Researcher: What is the target, and what do we start from? The sequences are these.
Target, the C-terminal domain of a chromosomal replication initiator DnaA protein from marine sediment metagenome: MTTSWIAIRPQLVLKNVAEYYGFTMAVLCSRVKYKEIVRARDAFVWLARERKSMSWPSIGRVLNKHHTTCMAAHHRAQKLIQTDPLFSQEILFIEALLEAPPAYYTAIAIH
Starting binder, a nanobody of 120 residues: EVQLVESGGGLVQPGGSLRLSCTTSTSGLTLNREGWYRQAPGKQRELVASIFTNGVALYADSMKGRFTISRDNARNTVFLEMNNLTTEDTAVYYCNAVLRDPYGIASQYWGQGTQVTVSS

Modeller: DnaA proteins start bacterial chromosome replication, and this domain is the part that binds DNA. The site is mostly helical. One patch runs from Glu19 to Val27, where Gly22 and Phe23 lie in a loop; the other is a greasy helix face with Leu86, Gln89, Phe93 and Leu97. In the starting nanobody, Asn32, Arg33, Arg100 and Ala106 sit at the first patch, Leu47, Ser50 and Leu58 at the second, and Phe52 touches both. Binder numbers simply count along the chain.

Researcher: How are outcomes judged?

Modeller: By computation alone. Both the structures and the changes in binding come from a structure prediction model's view of the interface; nothing here is measured in a lab. Each candidate is compared with the reference, the best design so far.

Researcher: Take glycine 55 to isoleucine, in CDR2.

Modeller: It is a much poorer predicted binder, so the reference stays. Gly55 only grazes the target's Thr106, but with Ile55 the model finds no binding arrangement it trusts. Perhaps a bulky side chain is unwelcome where glycine has none.

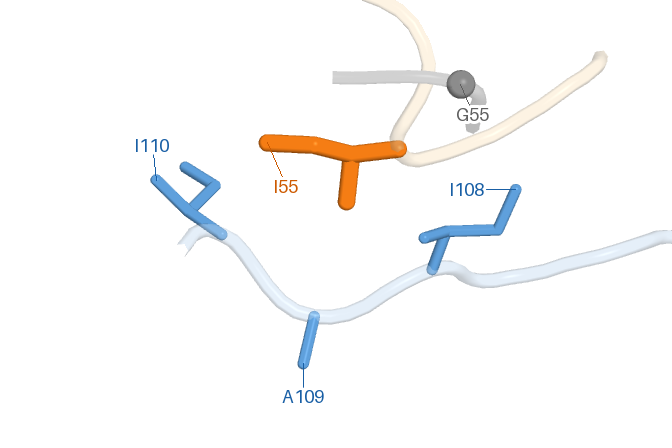
Glycine 55 to isoleucine, with the old side chain gray, the new one orange and target residues Ile108, Ala109 and Ile110 blue. Dashes in these pictures mark polar contacts in a single prediction; only those that persist from model to model count as bonds in the text.

Researcher: And a smaller, polar choice there, glycine 55 to serine?

Modeller: Predicted binding is again far weaker, and the reference is unchanged. The light contact with Thr106 is no longer reliably placed. Since serine is small, the position may depend on glycine's lack of a side chain.

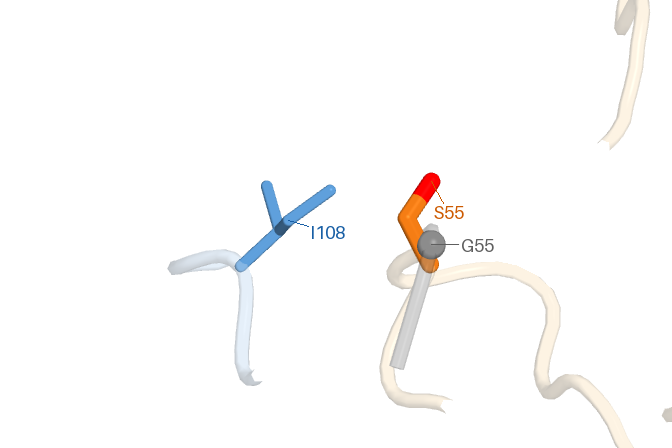
Glycine 55 to serine, beside the target's Ile108.

Researcher: The next candidate has three substitutions: leucine 58 to tyrosine and tyrosine 59 to isoleucine in CDR2, and alanine 106 to methionine in CDR3.

Modeller: It comes out far behind in the prediction and is dropped. In the reference, Leu58 packs against Phe93 and Leu97, Tyr59 grazes Phe93, and Ala106 sits against Gly22 and Phe23. None of these contacts is dependably kept. Bulkier residues at 58 and 106 may fit poorly, but the trio cannot say which substitution does the harm.

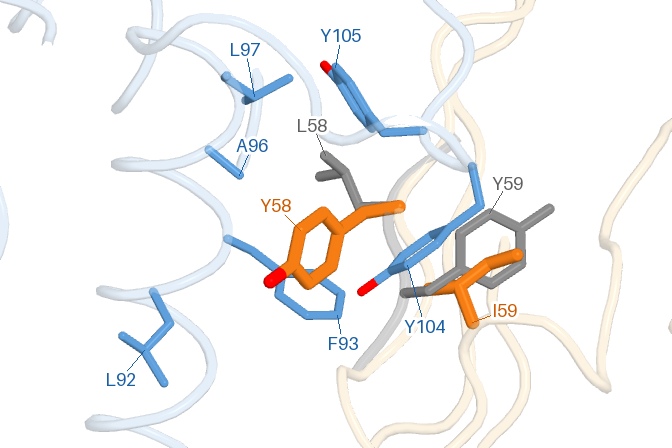
Leucine 58 to tyrosine and tyrosine 59 to isoleucine, near the target's Phe93, Ala96 and Leu97.

Researcher: What about tyrosine 59 to methionine alone?

Modeller: This is a better predicted binder and becomes the reference. Met59 makes the same glancing contact with Phe93 that Tyr59 made, so the contacts do not explain the gain.

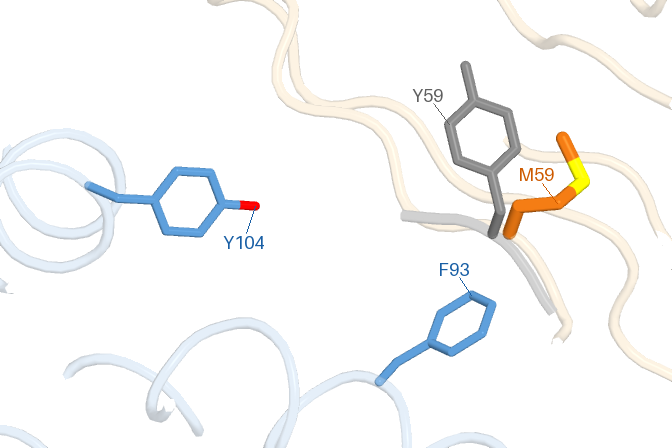
Tyrosine 59 to methionine, with the target's Phe93 and Tyr104.

Researcher: On that background, alanine 106 to glycine, in CDR3?

Modeller: It is expected to enhance affinity, and it is carried forward. Ala106 packs on Gly22 and Phe23; Gly106 instead forms a backbone-to-backbone hydrogen bond with Gly22. Nearby, Gly104 gains one with Thr24 and Ile105 reaches Phe23, while Asn32 loses its packing on Gly22. Losing the methyl group may let the loop lie closer to the target.

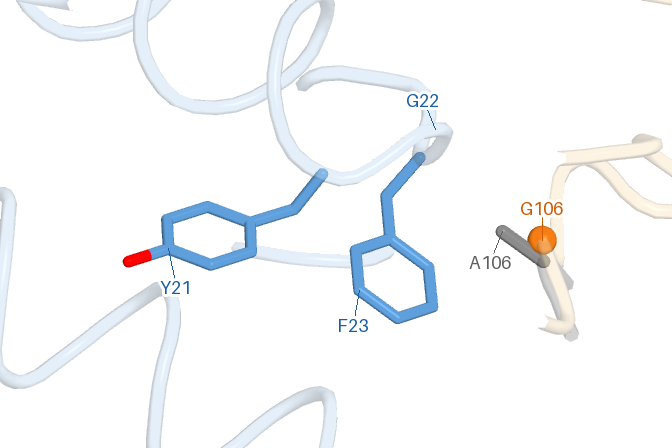
Alanine 106 to glycine, with the target's Tyr21, Gly22 and Phe23.

Researcher: Now phenylalanine 52 to histidine, in CDR2.

Modeller: Predicted binding is much weaker, and the reference holds. Phe52 rests on the target's Glu19, Tyr20 and Leu97, and with His52 the model no longer commits to a pose. Histidine is still aromatic but smaller and more polar, which probably suits this largely greasy spot less well.

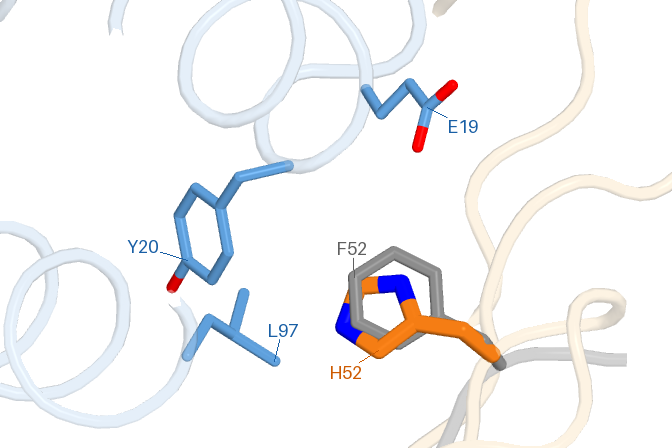
Phenylalanine 52 to histidine, with the target's Glu19, Tyr20 and Leu97.

Researcher: Next door, threonine 53 to serine?

Modeller: This one is a poorer predicted binder, though not drastically so, and it is set aside. Neither Thr53 nor Ser53 holds a steady contact with the target. The one visible change is that neighbouring Phe52 loses its packing on Glu19, so any effect is probably indirect.

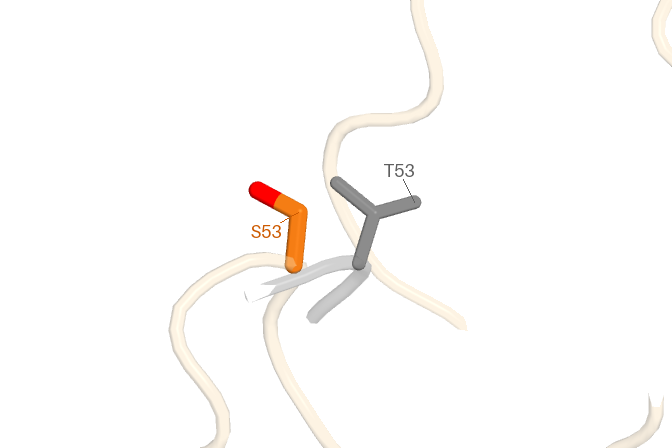
Threonine 53 to serine, with no target residue close enough to be drawn.

Researcher: Consider glycine 106 to glutamate.

Modeller: It falls far behind in the prediction, so Gly106 remains. Its backbone hydrogen bond with Gly22 is not recovered in any pose the model trusts. A long, charged side chain likely crowds a place where the backbone itself meets the target.

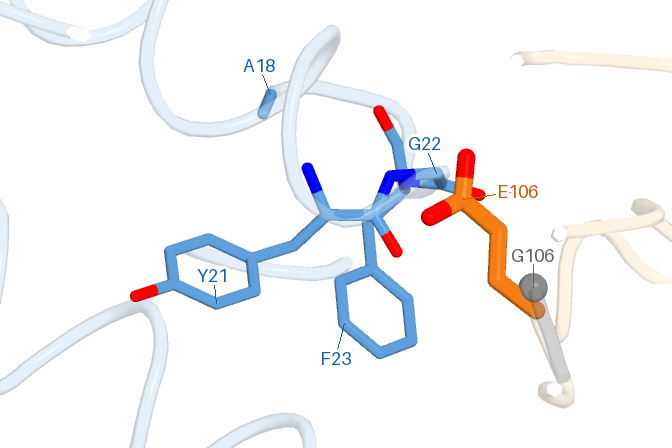
Glycine 106 to glutamate, near the target's Ala18, Tyr21, Gly22 and Phe23.

Researcher: Then a triple: threonine 53 to serine, methionine 59 back to tyrosine, and arginine 100 to glutamine in CDR3.

Modeller: Affinity is expected to drop sharply, and the reference stays. Arg100 forms a salt bridge with Glu19 and hydrogen bonds to the backbone of Gly22 and Phe23. Gln100 keeps only the Gly22 bond, with some packing there. Tyr59 adds a slight touch on Ala109, and Phe52 again leaves Glu19. Losing the positive charge beside Glu19 is a plausible cause, but the three changes are not separated.

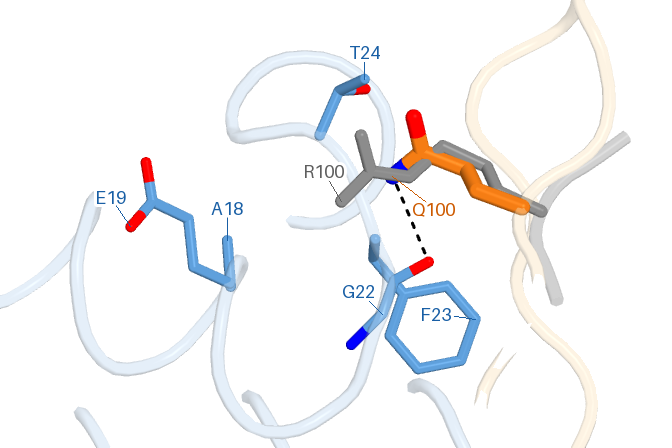
Arginine 100 to glutamine, with the target's Glu19, Gly22, Phe23 and Thr24.

Researcher: Another triple: asparagine 32 to glutamine in CDR1, with tyrosine 103 to phenylalanine and serine 107 to phenylalanine in CDR3.

Modeller: The candidate comes out ahead and is the new reference. Gln32 gives up Asn32's hydrogen bond to the backbone of Glu19 and merely brushes that residue. Phe103 grazes Val27 just as Tyr103 did, and Phe107 newly grazes Tyr34. Elsewhere, Ser50 gains a hydrogen bond to Tyr20 and Arg100 packs on Thr24, while Phe52 loses Glu19. Added greasy surface may help, but credit belongs to the set.

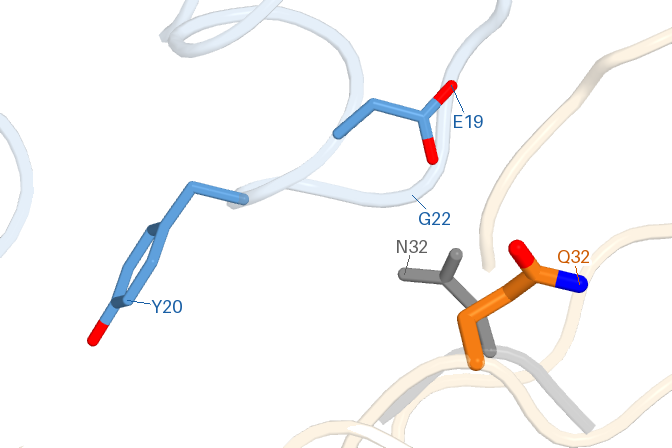
Asparagine 32 to glutamine, with the target's Glu19, Tyr20 and Gly22.

Researcher: What of arginine 33 to lysine, leucine 58 to histidine and glycine 106 to tyrosine together?

Modeller: This is a much poorer predicted binder, and it goes no further. Arg33 packs on Tyr20 and hydrogen-bonds to its backbone, Leu58 covers Phe93 and Leu97, and Gly106 pairs with Gly22; the model places none of this confidently afterwards. A polar histidine on a greasy patch and a bulky tyrosine at 106 are both suspects, but neither is isolated.

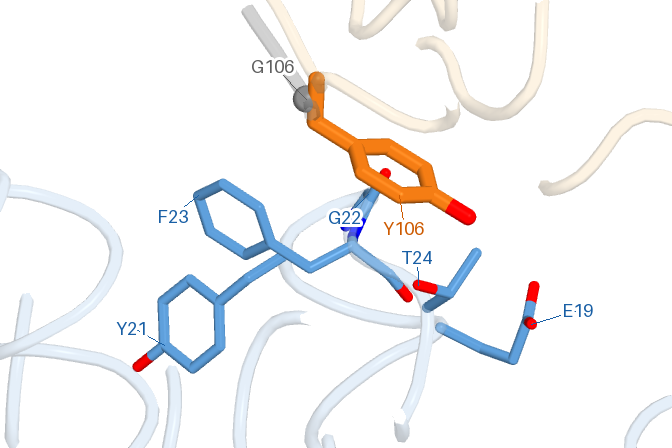
Glycine 106 to tyrosine, near the target's Tyr21, Gly22 and Phe23.

Researcher: Serine 50 to glutamine, in CDR2?

Modeller: Predicted binding is weaker, and Ser50 is retained. Yet Gln50 keeps the hydrogen bond to Tyr20 and the packing on Phe93, adds packing on Tyr20, and Met59 gains a backbone bond with Ile110. The contacts therefore do not account for the loss; the larger, more flexible side chain may carry a cost they do not show.

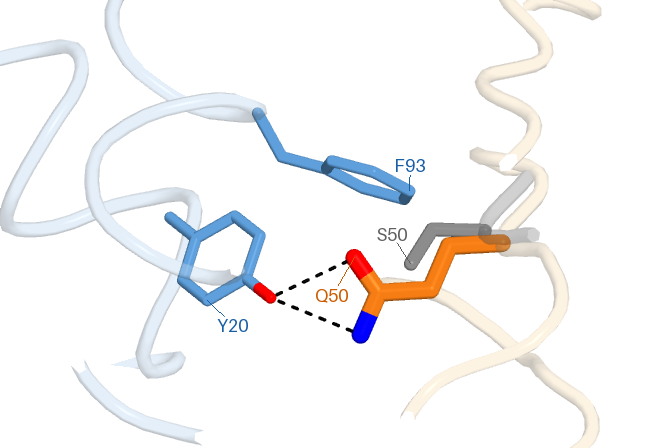
Serine 50 to glutamine, with the target's Tyr20 and Phe93.

Researcher: Isoleucine 105 to phenylalanine, in CDR3?

Modeller: The prediction is about level, so the reference is kept. Ile105 packs on Phe23 and Val27; Phe105 holds Val27 but trades Phe23 for Val32, Tyr34 and Ile37. The hydrogen bonds of Ser50 with Tyr20 and Gly106 with Gly22 disappear. New greasy contact may roughly offset those losses.

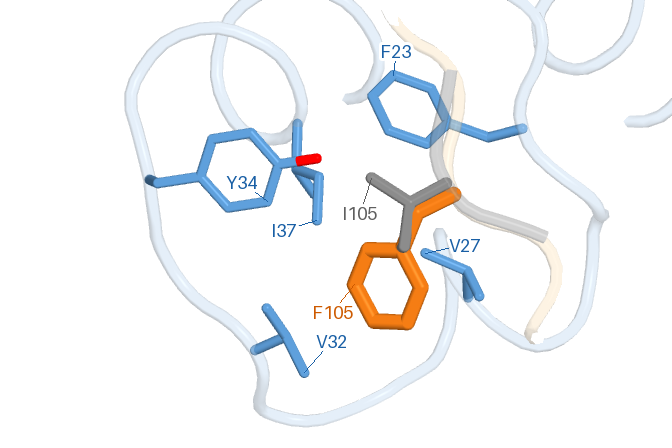
Isoleucine 105 to phenylalanine, with the target's Phe23, Val27, Val32, Tyr34 and Ile37.

Researcher: Next, arginine 33 to histidine, phenylalanine 103 to alanine and glycine 104 to tyrosine.

Modeller: Together they are expected to reduce affinity severely, and the reference does not change. At stake are Arg33's contacts with Tyr20, Phe103's light touch on Val27 and Gly104's backbone bond with Thr24. No trusted pose preserves them. Bulk at 104 may disturb the loop, though the blame cannot be divided.

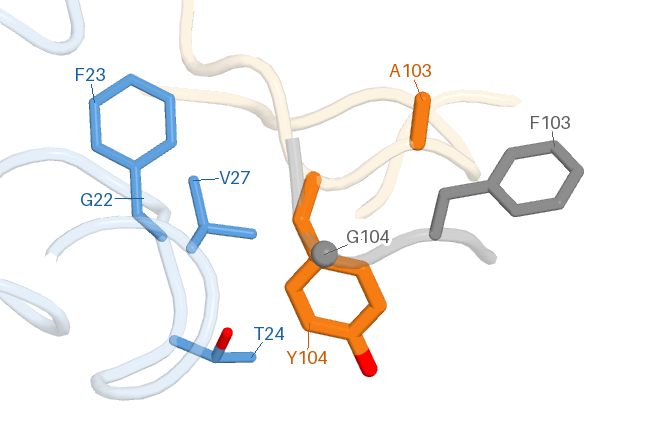
Phenylalanine 103 to alanine and glycine 104 to tyrosine, with the target's Gly22, Phe23, Thr24 and Val27.

Researcher: And glutamine 32 to arginine, arginine 100 to tyrosine and glycine 104 to lysine?

Modeller: That candidate lands far behind, leaving the reference in place. Gln32 only brushes Glu19, but Arg100 bridges to it and Gly104 pairs with Thr24, and the model cannot settle on a pose that keeps either. Tyrosine cannot replace arginine's positive charge, a likely part of the problem, though again three changes are mixed.

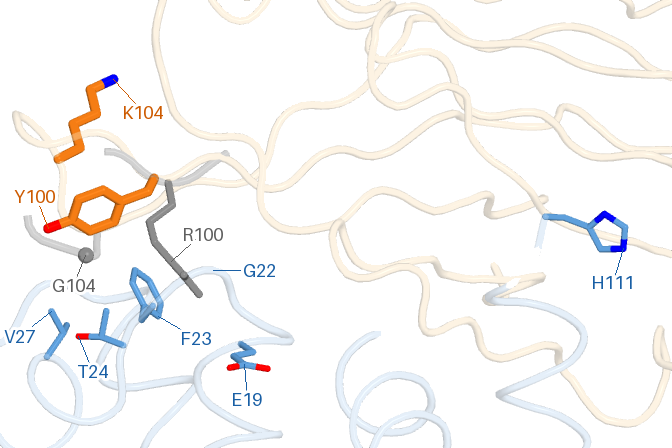
Arginine 100 to tyrosine and glycine 104 to lysine, with the target's Glu19, Gly22, Phe23 and Thr24.

Researcher: Serine 50 to valine?

Modeller: It is predicted to bind about as well as the reference, which stays as it is. Val50 loses the hydrogen bond to Tyr20 but still packs on Phe93. That bond may therefore add little, or valine's greasier surface may make up for it.

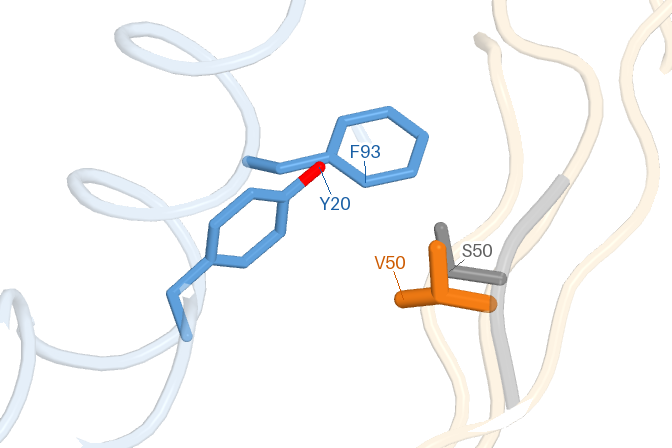
Serine 50 to valine, with the target's Tyr20 and Phe93.

Researcher: Which design is best overall?

Modeller: The reference carrying Gln32, Met59, Phe103, Gly106 and Phe107. Its predicted binding is far stronger than the starting design's, and its modelled interface is confident.
Final binder: EVQLVESGGGLVQPGGSLRLSCTTSTSGLTLQREGWYRQAPGKQRELVASIFTNGVALMADSMKGRFTISRDNARNTVFLEMNNLTTEDTAVYYCNAVLRDPFGIGFQYWGQGTQVTVSS

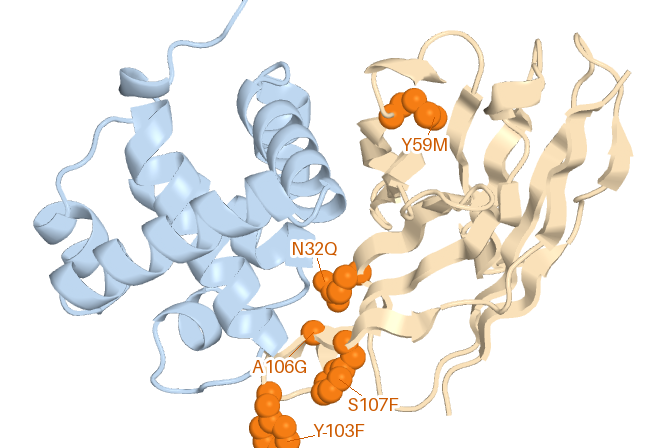
The whole final complex, target pale blue and binder pale orange, with side chains that differ from the start as orange spheres.

Researcher: So what does this target want from a binder?

Modeller: The predictions favor greasy side chains over its helix face: Phe52 on Tyr20 and Leu97, and Leu58 on Phe93 and Leu97. Histidine fails at 52 by itself; tyrosine and histidine at 58 fail only in company. Position 50 does well with small serine or valine and less well with glutamine, while 105 accepts isoleucine or phenylalanine. Around Glu19 to Thr24, keep the positively charged Arg100 and also Arg33, although their replacements were only tried within groups. Glycine is favored at 106, where the loop's backbone meets Gly22, and at 55; glycine 104 looks similar, with less certainty. Avoid side chains at 55 and large ones at 106. Methionine at 59 is favored for reasons the contacts do not reveal, and the gain from Gln32, Phe103 and Phe107 is known only for the three together. Whether any of these designs truly binds remains unknown.